Nanobody substitutions at the interface with a NIPSNAP family protein

The target is a NIPSNAP family protein from Bacillaceae, possibly a single domain of it: MIYELREYVASEDKVEALHKRFKDSTLPIFEKHHIVVKGFWTDHQNPGKLVYLCQFNSIEEQKAAWRSFGSDPEWIKIKQVSEANGSLVTSMTSTLLDPVDYTPQP

The starting nanobody, numbered sequentially like the target: QVKLEESGGGLVQAGGSLRLSCAASGRTSSIKDVGWFRQTPGKERELVAAISWKGPWTHYADSVKGRFTISRDNAKSTVYLQMNSLKPEDTAVYYCAAIRFDFTWDYWGPGTQVTVSS

A model of the two together, with the target as the first chain:
Amino acid sequence: MIYELREYVASEDKVEALHKRFKDSTLPIFEKHHIVVKGFWTDHQNPGKLVYLCQFNSIEEQKAAWRSFGSDPEWIKIKQVSEANGSLVTSMTSTLLDPVDYTPQP
Amino acid sequence: QVKLEESGGGLVQAGGSLRLSCAASGRTSSIKDVGWFRQTPGKERELVAAISWKGPWTHYADSVKGRFTISRDNAKSTVYLQMNSLKPEDTAVYYCAAIRFDFTWDYWGPGTQVTVSS
């Protein structure tokens, strides 16, 4: 079991467009490719920073899932259309995380 | 930014070979993966092959396994697609694409036509 924390910094004046793309398109396509999201947040002091946490069974499956997602013709078209006037994201970081056994359970 | 330029397309008889090249220029240090897509009229682009800019990872579509080989020359910032045993169904526009800093294809070349005659 491995987690991936992803942090996107939206391009200037593109914060709403980034969130709309996630809500309307990215999340449904994540489900198609077995990308399990545990949560979405914005940085309280930097609302243009979108943070989300993904869960995978292994590093190998994490790589396979993202490559499957990225090559999906549906996603390629959506990305091209939504970014016709410039990228929605200026930077991104990804941190792979191993769980620890003391995480409180709901 | 990164600019991608394909070359090596053309007309070839079935059973023949072509080698496509994709030259990358600009801020190439930001590239994670490079891949080849193809598209026929009325269909969506499909991933044919991909290679990591660093490390040993490669990927091939089932339809081209054993016939196509992707390789790279980082000193020349160039990725190659060797296409052997070509079939008429391989006829398409071939696009080079590159991943910037996530797993989505941010950069695209203009494409090169490959036509395989029977």

All structures and binding outcomes here are predictions from a modelled interface, not measurements.

1. Problem. In the binder's CDR3, Asp102 grazes target Arg6, Tyr8 and Met92, while Trp105 hydrogen-bonds to the backbone of target Gly70 and rests on Ile76. What does Asp102Met + Trp105Gln do? Solution. Predicted binding is greatly reduced, and the starting design remains the incumbent. The variant has no reliable docked position. Losing the charge or the broad indole ring could be responsible, but the paired substitutions cannot be separated.

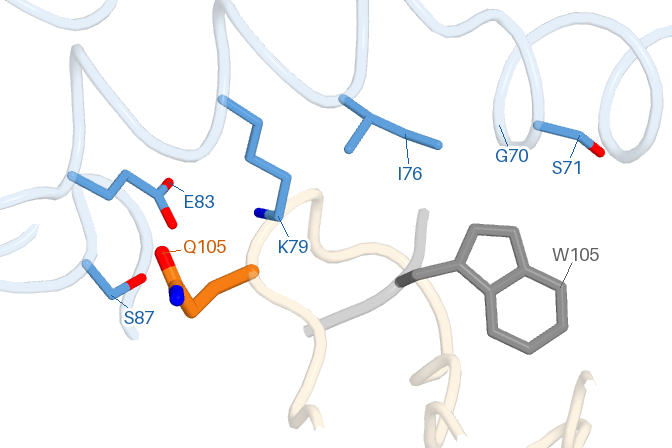
Trp105Gln, with the variant overlaid on the earlier pose near target Gly70, Ser71 and Ile76; close-ups show the old side chain in gray, the new one in orange and target residues in blue. These views use one predicted model apiece and draw its polar contacts as dashes; only those that persist from model to model count as bonds in the text.

2. Problem. Binder His59, in CDR2, makes no lasting contact with the target. How does His59Tyr fare? Solution. Predicted binding is essentially unchanged, and the incumbent stays. Tyr59 also fails to engage the target, which probably explains the indifference.

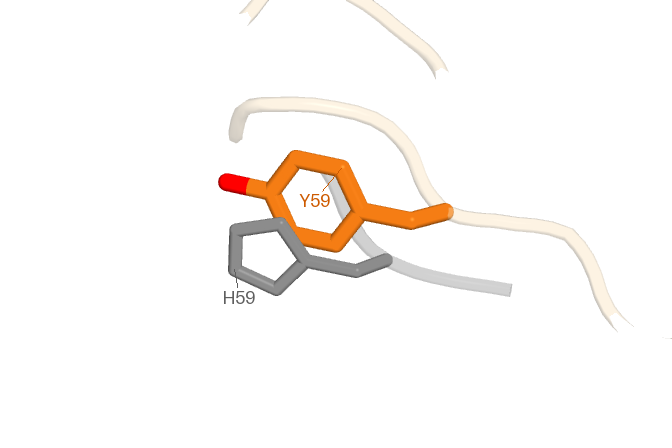
His59Tyr, with no target residue near enough to be drawn.

3. Problem. Binder Asp106, in CDR3, forms a salt bridge with target Lys79 but also lies near the like-charged Glu83. What follows from Asp106Phe? Solution. The modelled interface deteriorates sharply, and the substitution is dropped. No convincing arrangement of the complex emerges. The salt bridge is probably worth more than any relief from repulsion, and a bulky hydrophobic ring may suit this charged helix face poorly.

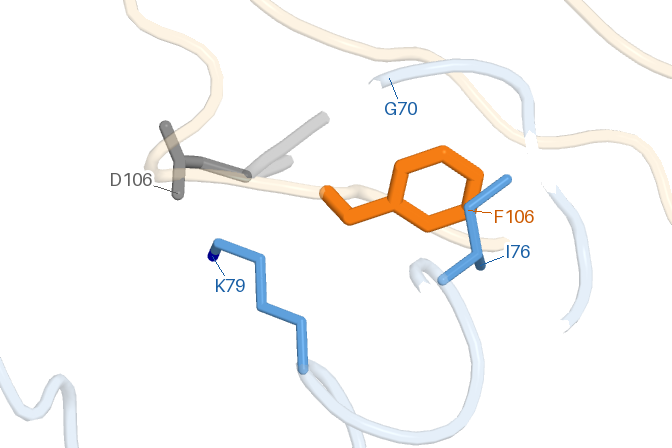
Asp106Phe beside target Gly70, Ile76 and Lys79.

4. Problem. Binder Trp57, in CDR2, lies against Arg67 on a target helix. What is the effect of Trp57Gln? Solution. It is predicted to strengthen binding, and this variant becomes the incumbent. Gln57 makes no persistent contact, but binder His59 now packs against Arg67. Removing the large ring may let CDR2 settle with a better-placed residue against the arginine.

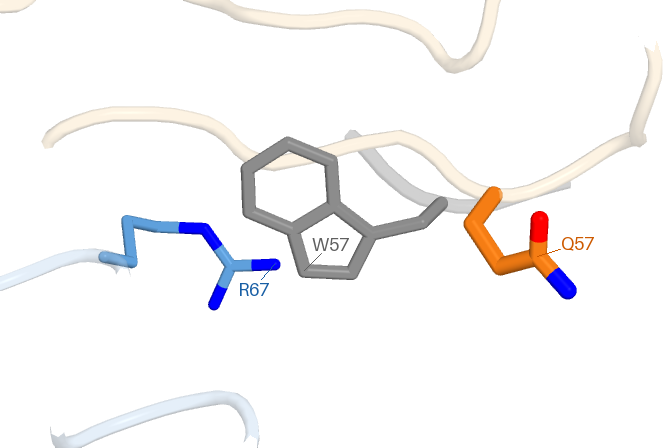
Trp57Gln near target Arg67.

5. Problem. Binder His59 now touches target Arg67, and binder Trp105 both packs against target Gly70 and hydrogen-bonds to its backbone. How does His59Tyr + Trp105Tyr compare? Solution. The modelled interface improves, and both substitutions carry forward. Tyr59 stays on Arg67, and Tyr105 stays on Gly70 without the hydrogen bond. Tyrosine offers a good face for an arginine, which may matter now that position 59 reaches the target. The earlier His59Tyr test had Trp57 in place, so it cannot apportion the credit here.

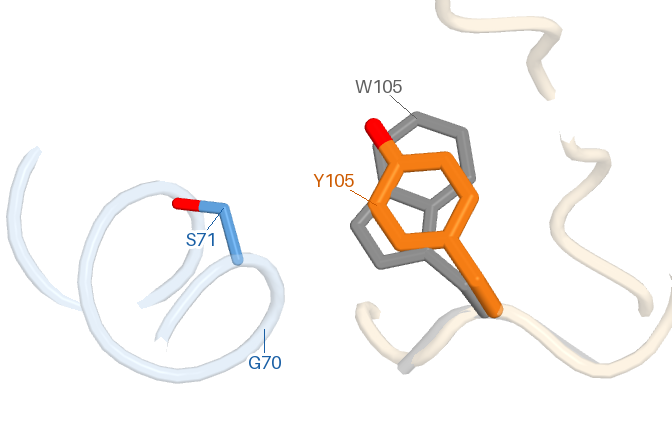
Trp105Tyr beside target Gly70 and Ser71.

6. Problem. Binder Arg100, in CDR3, hydrogen-bonds to Ser87 and the backbone of Val89 in a target loop. What happens with Arg100Asn? Solution. Predicted binding is much reduced, so Arg100 stays. Asn100 only brushes target Lys79. Although asparagine can donate hydrogen bonds, it is probably too short to reach the loop.

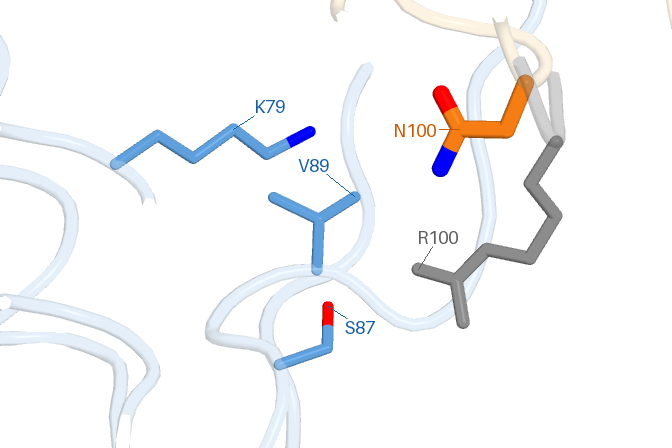
Arg100Asn with target Lys79, Ser87 and Val89.

7. Problem. Binder Asp102 lightly touches target Arg6, Tyr8 and Met92, and binder Tyr105 covers target Gly70. What does Asp102Phe + Tyr105Asn do? Solution. The pair is predicted to weaken binding severely and is discarded. The nanobody finds no dependable placement. As in variant 1, position 102 turns hydrophobic while position 105 loses its ring, so either could be the cause.

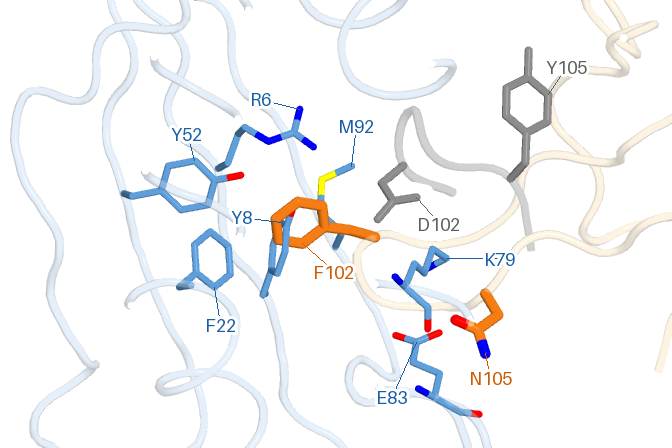
Asp102Phe + Tyr105Asn overlaid on the earlier pose, with target residues including Arg6, Tyr8, Lys79 and Met92.

8. Problem. Binder Phe101, in CDR3, lies along target Val89, Thr90, Ser91 and Met92, where a loop runs into a strand. What is the effect of Phe101Leu? Solution. The modelled interface deteriorates, and Phe101 is kept. Leu101 reaches only Val89. Binder Arg100 loses its hydrogen bonds, and framework Phe37 leaves target Ile76. New contacts from binder Thr104, Tyr105 and Asp106 to target Trp75, Ser71 and Lys79, respectively, do not compensate. The flat ring probably covers the strand and positions CDR3 in a way leucine cannot.

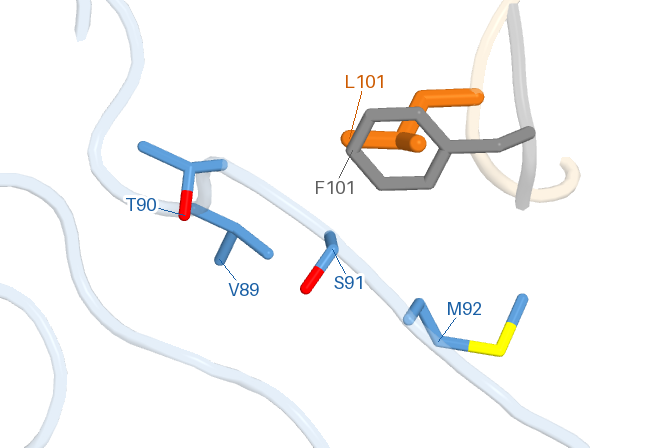
Phe101Leu along target Val89, Thr90, Ser91 and Met92.

9. Problem. Binder Asp102 sits at the fringe of target Arg6, Tyr8 and Met92, and its CDR3 neighbour Phe103 packs against target Trp66. How does Asp102Ile + Phe103Ile fare? Solution. Predicted binding is heavily reduced, leaving the incumbent in place. The complex has no trustworthy geometry. Adjacent beta-branched residues may restrict the loop's shape, and the charge near Arg6 is gone, but neither substitution is tested alone.

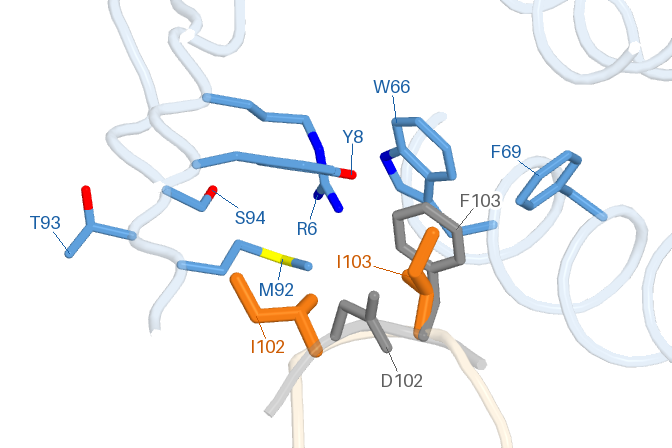
Asp102Ile + Phe103Ile near target Arg6, Tyr8, Trp66, Phe69 and Met92.

10. Problem. Binder Tyr59 rests against target Arg67. What follows from Tyr59Glu? Solution. It is predicted to weaken binding and is not retained. Glu59 still packs against Arg67 and adds a salt bridge, but framework Leu47 loses its contact with that arginine. A charge pair at the surface must compete with water, and it may be worth less than the packing that tyrosine supports.

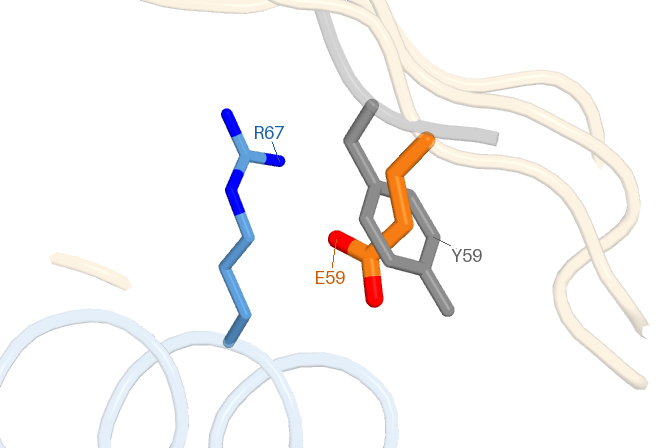
Tyr59Glu beside target Arg67.

11. Problem. Binder Phe101 spans target Val89 through Met92, and binder Phe103 touches target Trp66. What happens with Phe101Gln + Phe103Leu? Solution. The modelled interface deteriorates greatly, and the incumbent stands. Gln101 merely skims Met92, while Leu103 contacts Trp66 and Arg6. Binder Asp102 gains a salt bridge to target Lys79, and binder Arg100 loses its hydrogen bonds. Lost strand coverage fits variant 8, though Leu103 may also contribute.

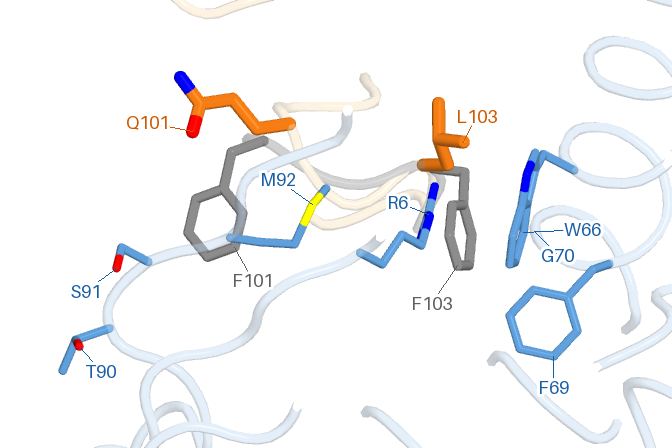
Phe101Gln + Phe103Leu with target Arg6, Trp66 and Thr90 through Met92.

12. Problem. With binder Phe103 packed against target Trp66, what does Phe103Leu do alone? Solution. Predicted binding is again greatly reduced, so the substitution is set aside. Leu103 keeps the Trp66 contact, but binder Asp102 pairs with target Lys79 and binder Arg100 loses its bond to the backbone of target Val89. These shifts suggest that leucine unsettles CDR3. The large loss in variant 11 therefore need not come from Gln101.

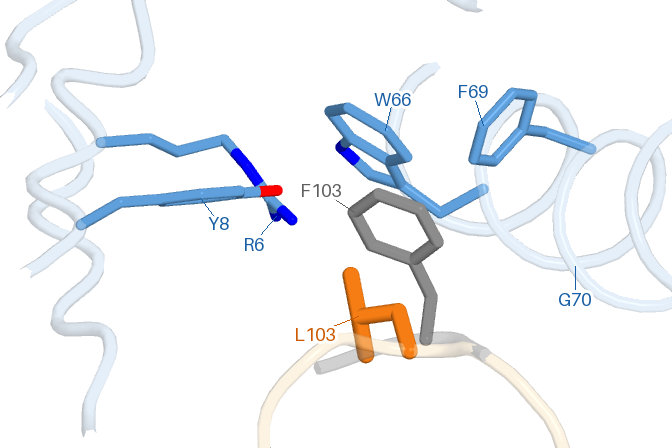
Phe103Leu near target Arg6, Trp66 and Phe69.

13. Problem. Binder Thr104, in CDR3, nestles among target Phe69, Trp75 and Lys79 and hydrogen-bonds to the lysine. How does Thr104Tyr compare? Solution. It is predicted to weaken binding substantially, and Thr104 remains. Tyr104 packs against the same residues but hydrogen-bonds to target Tyr8 instead of Lys79. These contacts hardly explain so large a loss; the ring may be too big for the space between the helices.

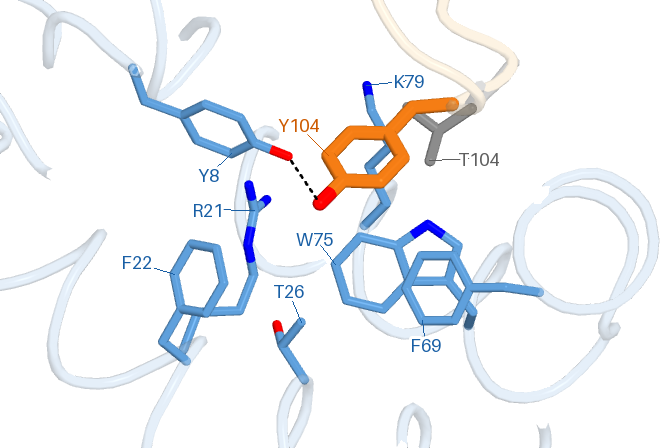
Thr104Tyr among target Tyr8, Phe69, Trp75 and Lys79.

14. Problem. Binder Phe103 contacts target Trp66, and binder Tyr105 contacts target Gly70. What is the effect of Phe103Pro + Tyr105Trp? Solution. Predicted binding is improved, and the variant becomes the incumbent. Pro103 packs against both Trp66 and Phe69, while the restored Trp105 only grazes Gly70, Ser71 and Lys79. The backbone of binder Asp102 now hydrogen-bonds to target Arg6, although binder Arg100 loses its bonds to the target loop. Proline may stabilize a useful turn, but its contribution cannot be separated from tryptophan's.

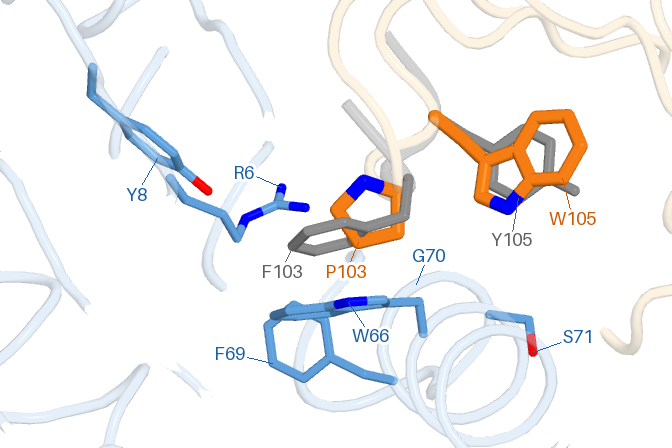
Phe103Pro + Tyr105Trp with target Arg6, Trp66, Phe69, Gly70 and Ser71.

15. Problem. Binder Asp102 hydrogen-bonds through its backbone to target Arg6, and binder Pro103 lies against target Trp66 and Phe69. What does Asp102Glu + Pro103Val do? Solution. The modelled interface deteriorates markedly, and neither substitution is kept. Val103 preserves proline's contacts, but Glu102 trades the Arg6 bond for a salt bridge to target Lys79. Binder Thr104 gains a hydrogen bond to target Trp75. Position 102 also pairs with Lys79 in variants 11 and 12, so this pairing may signal a displaced loop, whichever substitution causes it.

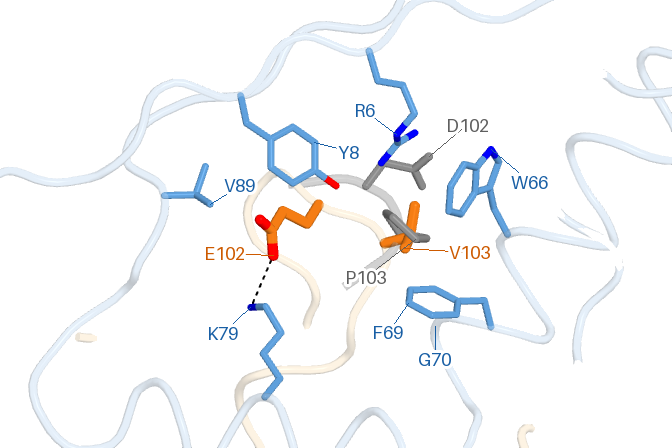
Asp102Glu + Pro103Val near target Arg6, Trp66, Phe69 and Lys79.

16. Problem. Binder Pro103 packs against target Trp66 and Phe69. How does Pro103Tyr fare? Solution. Predicted binding is reduced, so proline stays. Tyr103 keeps only Trp66, even as binder Arg100 regains its bonds to target Ser87 and Val89 and binder Thr104 packs against target Phe69. The contacts leave the loss largely unexplained, though a large ring may fit here less comfortably than a compact residue.

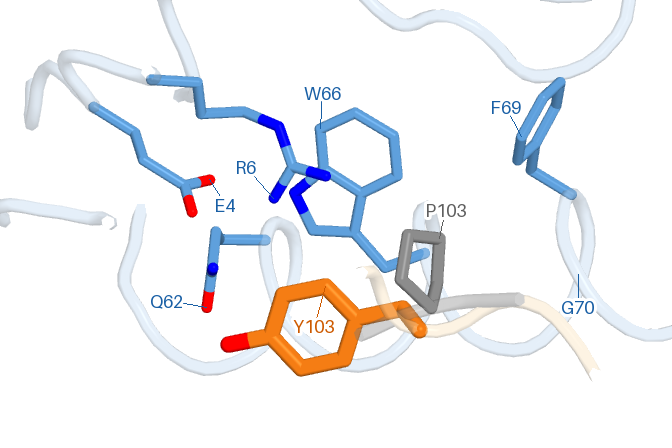
Pro103Tyr with target residues including Arg6, Trp66 and Phe69.

17. Problem. Starting again from binder Pro103 against target Trp66 and Phe69, what follows from Pro103Asp? Solution. The modelled interface improves, making this variant the incumbent. Asp103 packs against Trp66 and forms a salt bridge with Arg6 on a target strand. Binder Arg100 recovers its hydrogen bonds, and binder Thr104 packs against target Phe69. Those recoveries also occur with tyrosine, so the likely advantage is a short acidic side chain that meets Arg6.

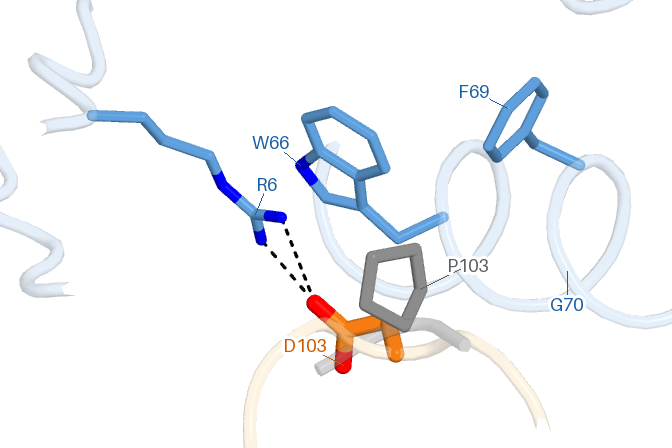
Pro103Asp beside target Arg6, Trp66 and Phe69.

18. Problem. Binder Tyr59 still lies against target Arg67. What happens with Tyr59Arg? Solution. It is predicted to weaken binding, and Tyr59 is retained. Arg59 packs against Arg67 but brings like charges together. Framework Leu47 loses target Arg67 and Ser71, and framework Phe37 also loses Ser71. Repulsion may contribute, but since glutamate also fares worse than tyrosine, the shared cause is probably loss of the ring and the neighbouring packing.

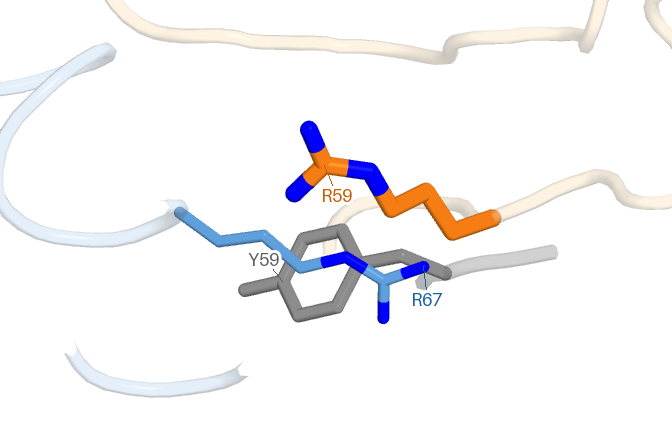
Tyr59Arg beside target Arg67.

The best design overall is variant 17, whose predicted binding is greatly improved over the start and whose interface is modelled with confidence. Its net substitutions are Trp57Gln + His59Tyr + Phe103Asp, with position 105 back at tryptophan.

Final sequence: QVKLEESGGGLVQAGGSLRLSCAASGRTSSIKDVGWFRQTPGKERELVAAISWKGPQTYYADSVKGRFTISRDNAKSTVYLQMNSLKPEDTAVYYCAAIRFDDTWDYWGPGTQVTVSS

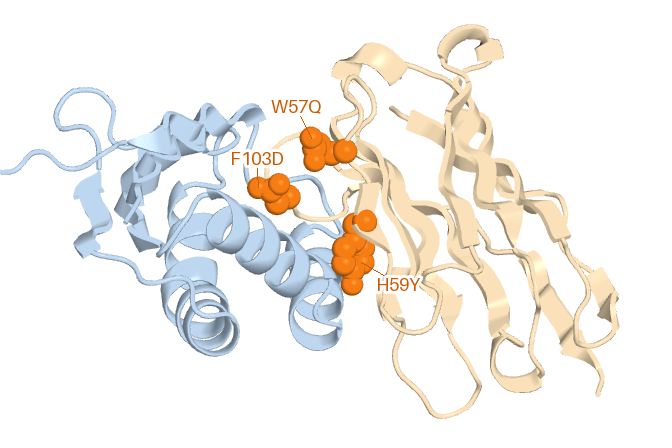
The whole final complex, with the target in pale blue, the binder in pale orange and side chains that differ from the start as orange spheres.

The predictions favor a binder whose CDR3 links the target's strands and helices. They favor a long hydrogen-bond donor, Arg100, toward target Ser87 and Val89, and an aromatic Phe101 along target Val89 through Met92. Binder position 103 does best as aspartate, meeting target Arg6 while touching Trp66. Binder Thr104 supplies a small polar side chain among target Phe69, Trp75 and Lys79, and binder Asp106 supplies the negative partner for Lys79. Keeping Asp102 and an aromatic residue at 105, over target Gly70, is also favored, although these positions change only in paired substitutions.

Outside CDR3, the predictions favor glutamine over tryptophan at binder position 57 and a neutral aromatic Tyr59 against target Arg67. The framework contributes contacts that no substitution tests directly: Phe37 with target Ser71 and Ile76, Leu47 with Arg67 and Ser71, Trp108 with Ile76, and Glu44 with Pro73 and, through a salt bridge, Lys77.

The predictions disfavor either charge at binder position 59, a shortened side chain at 100, leucine at 101 or 103, and bulky rings at 104 or 106. An added salt bridge accompanies a predicted gain when the surrounding contacts largely hold, as with Asp103, and a predicted loss when they give way, as with Glu59.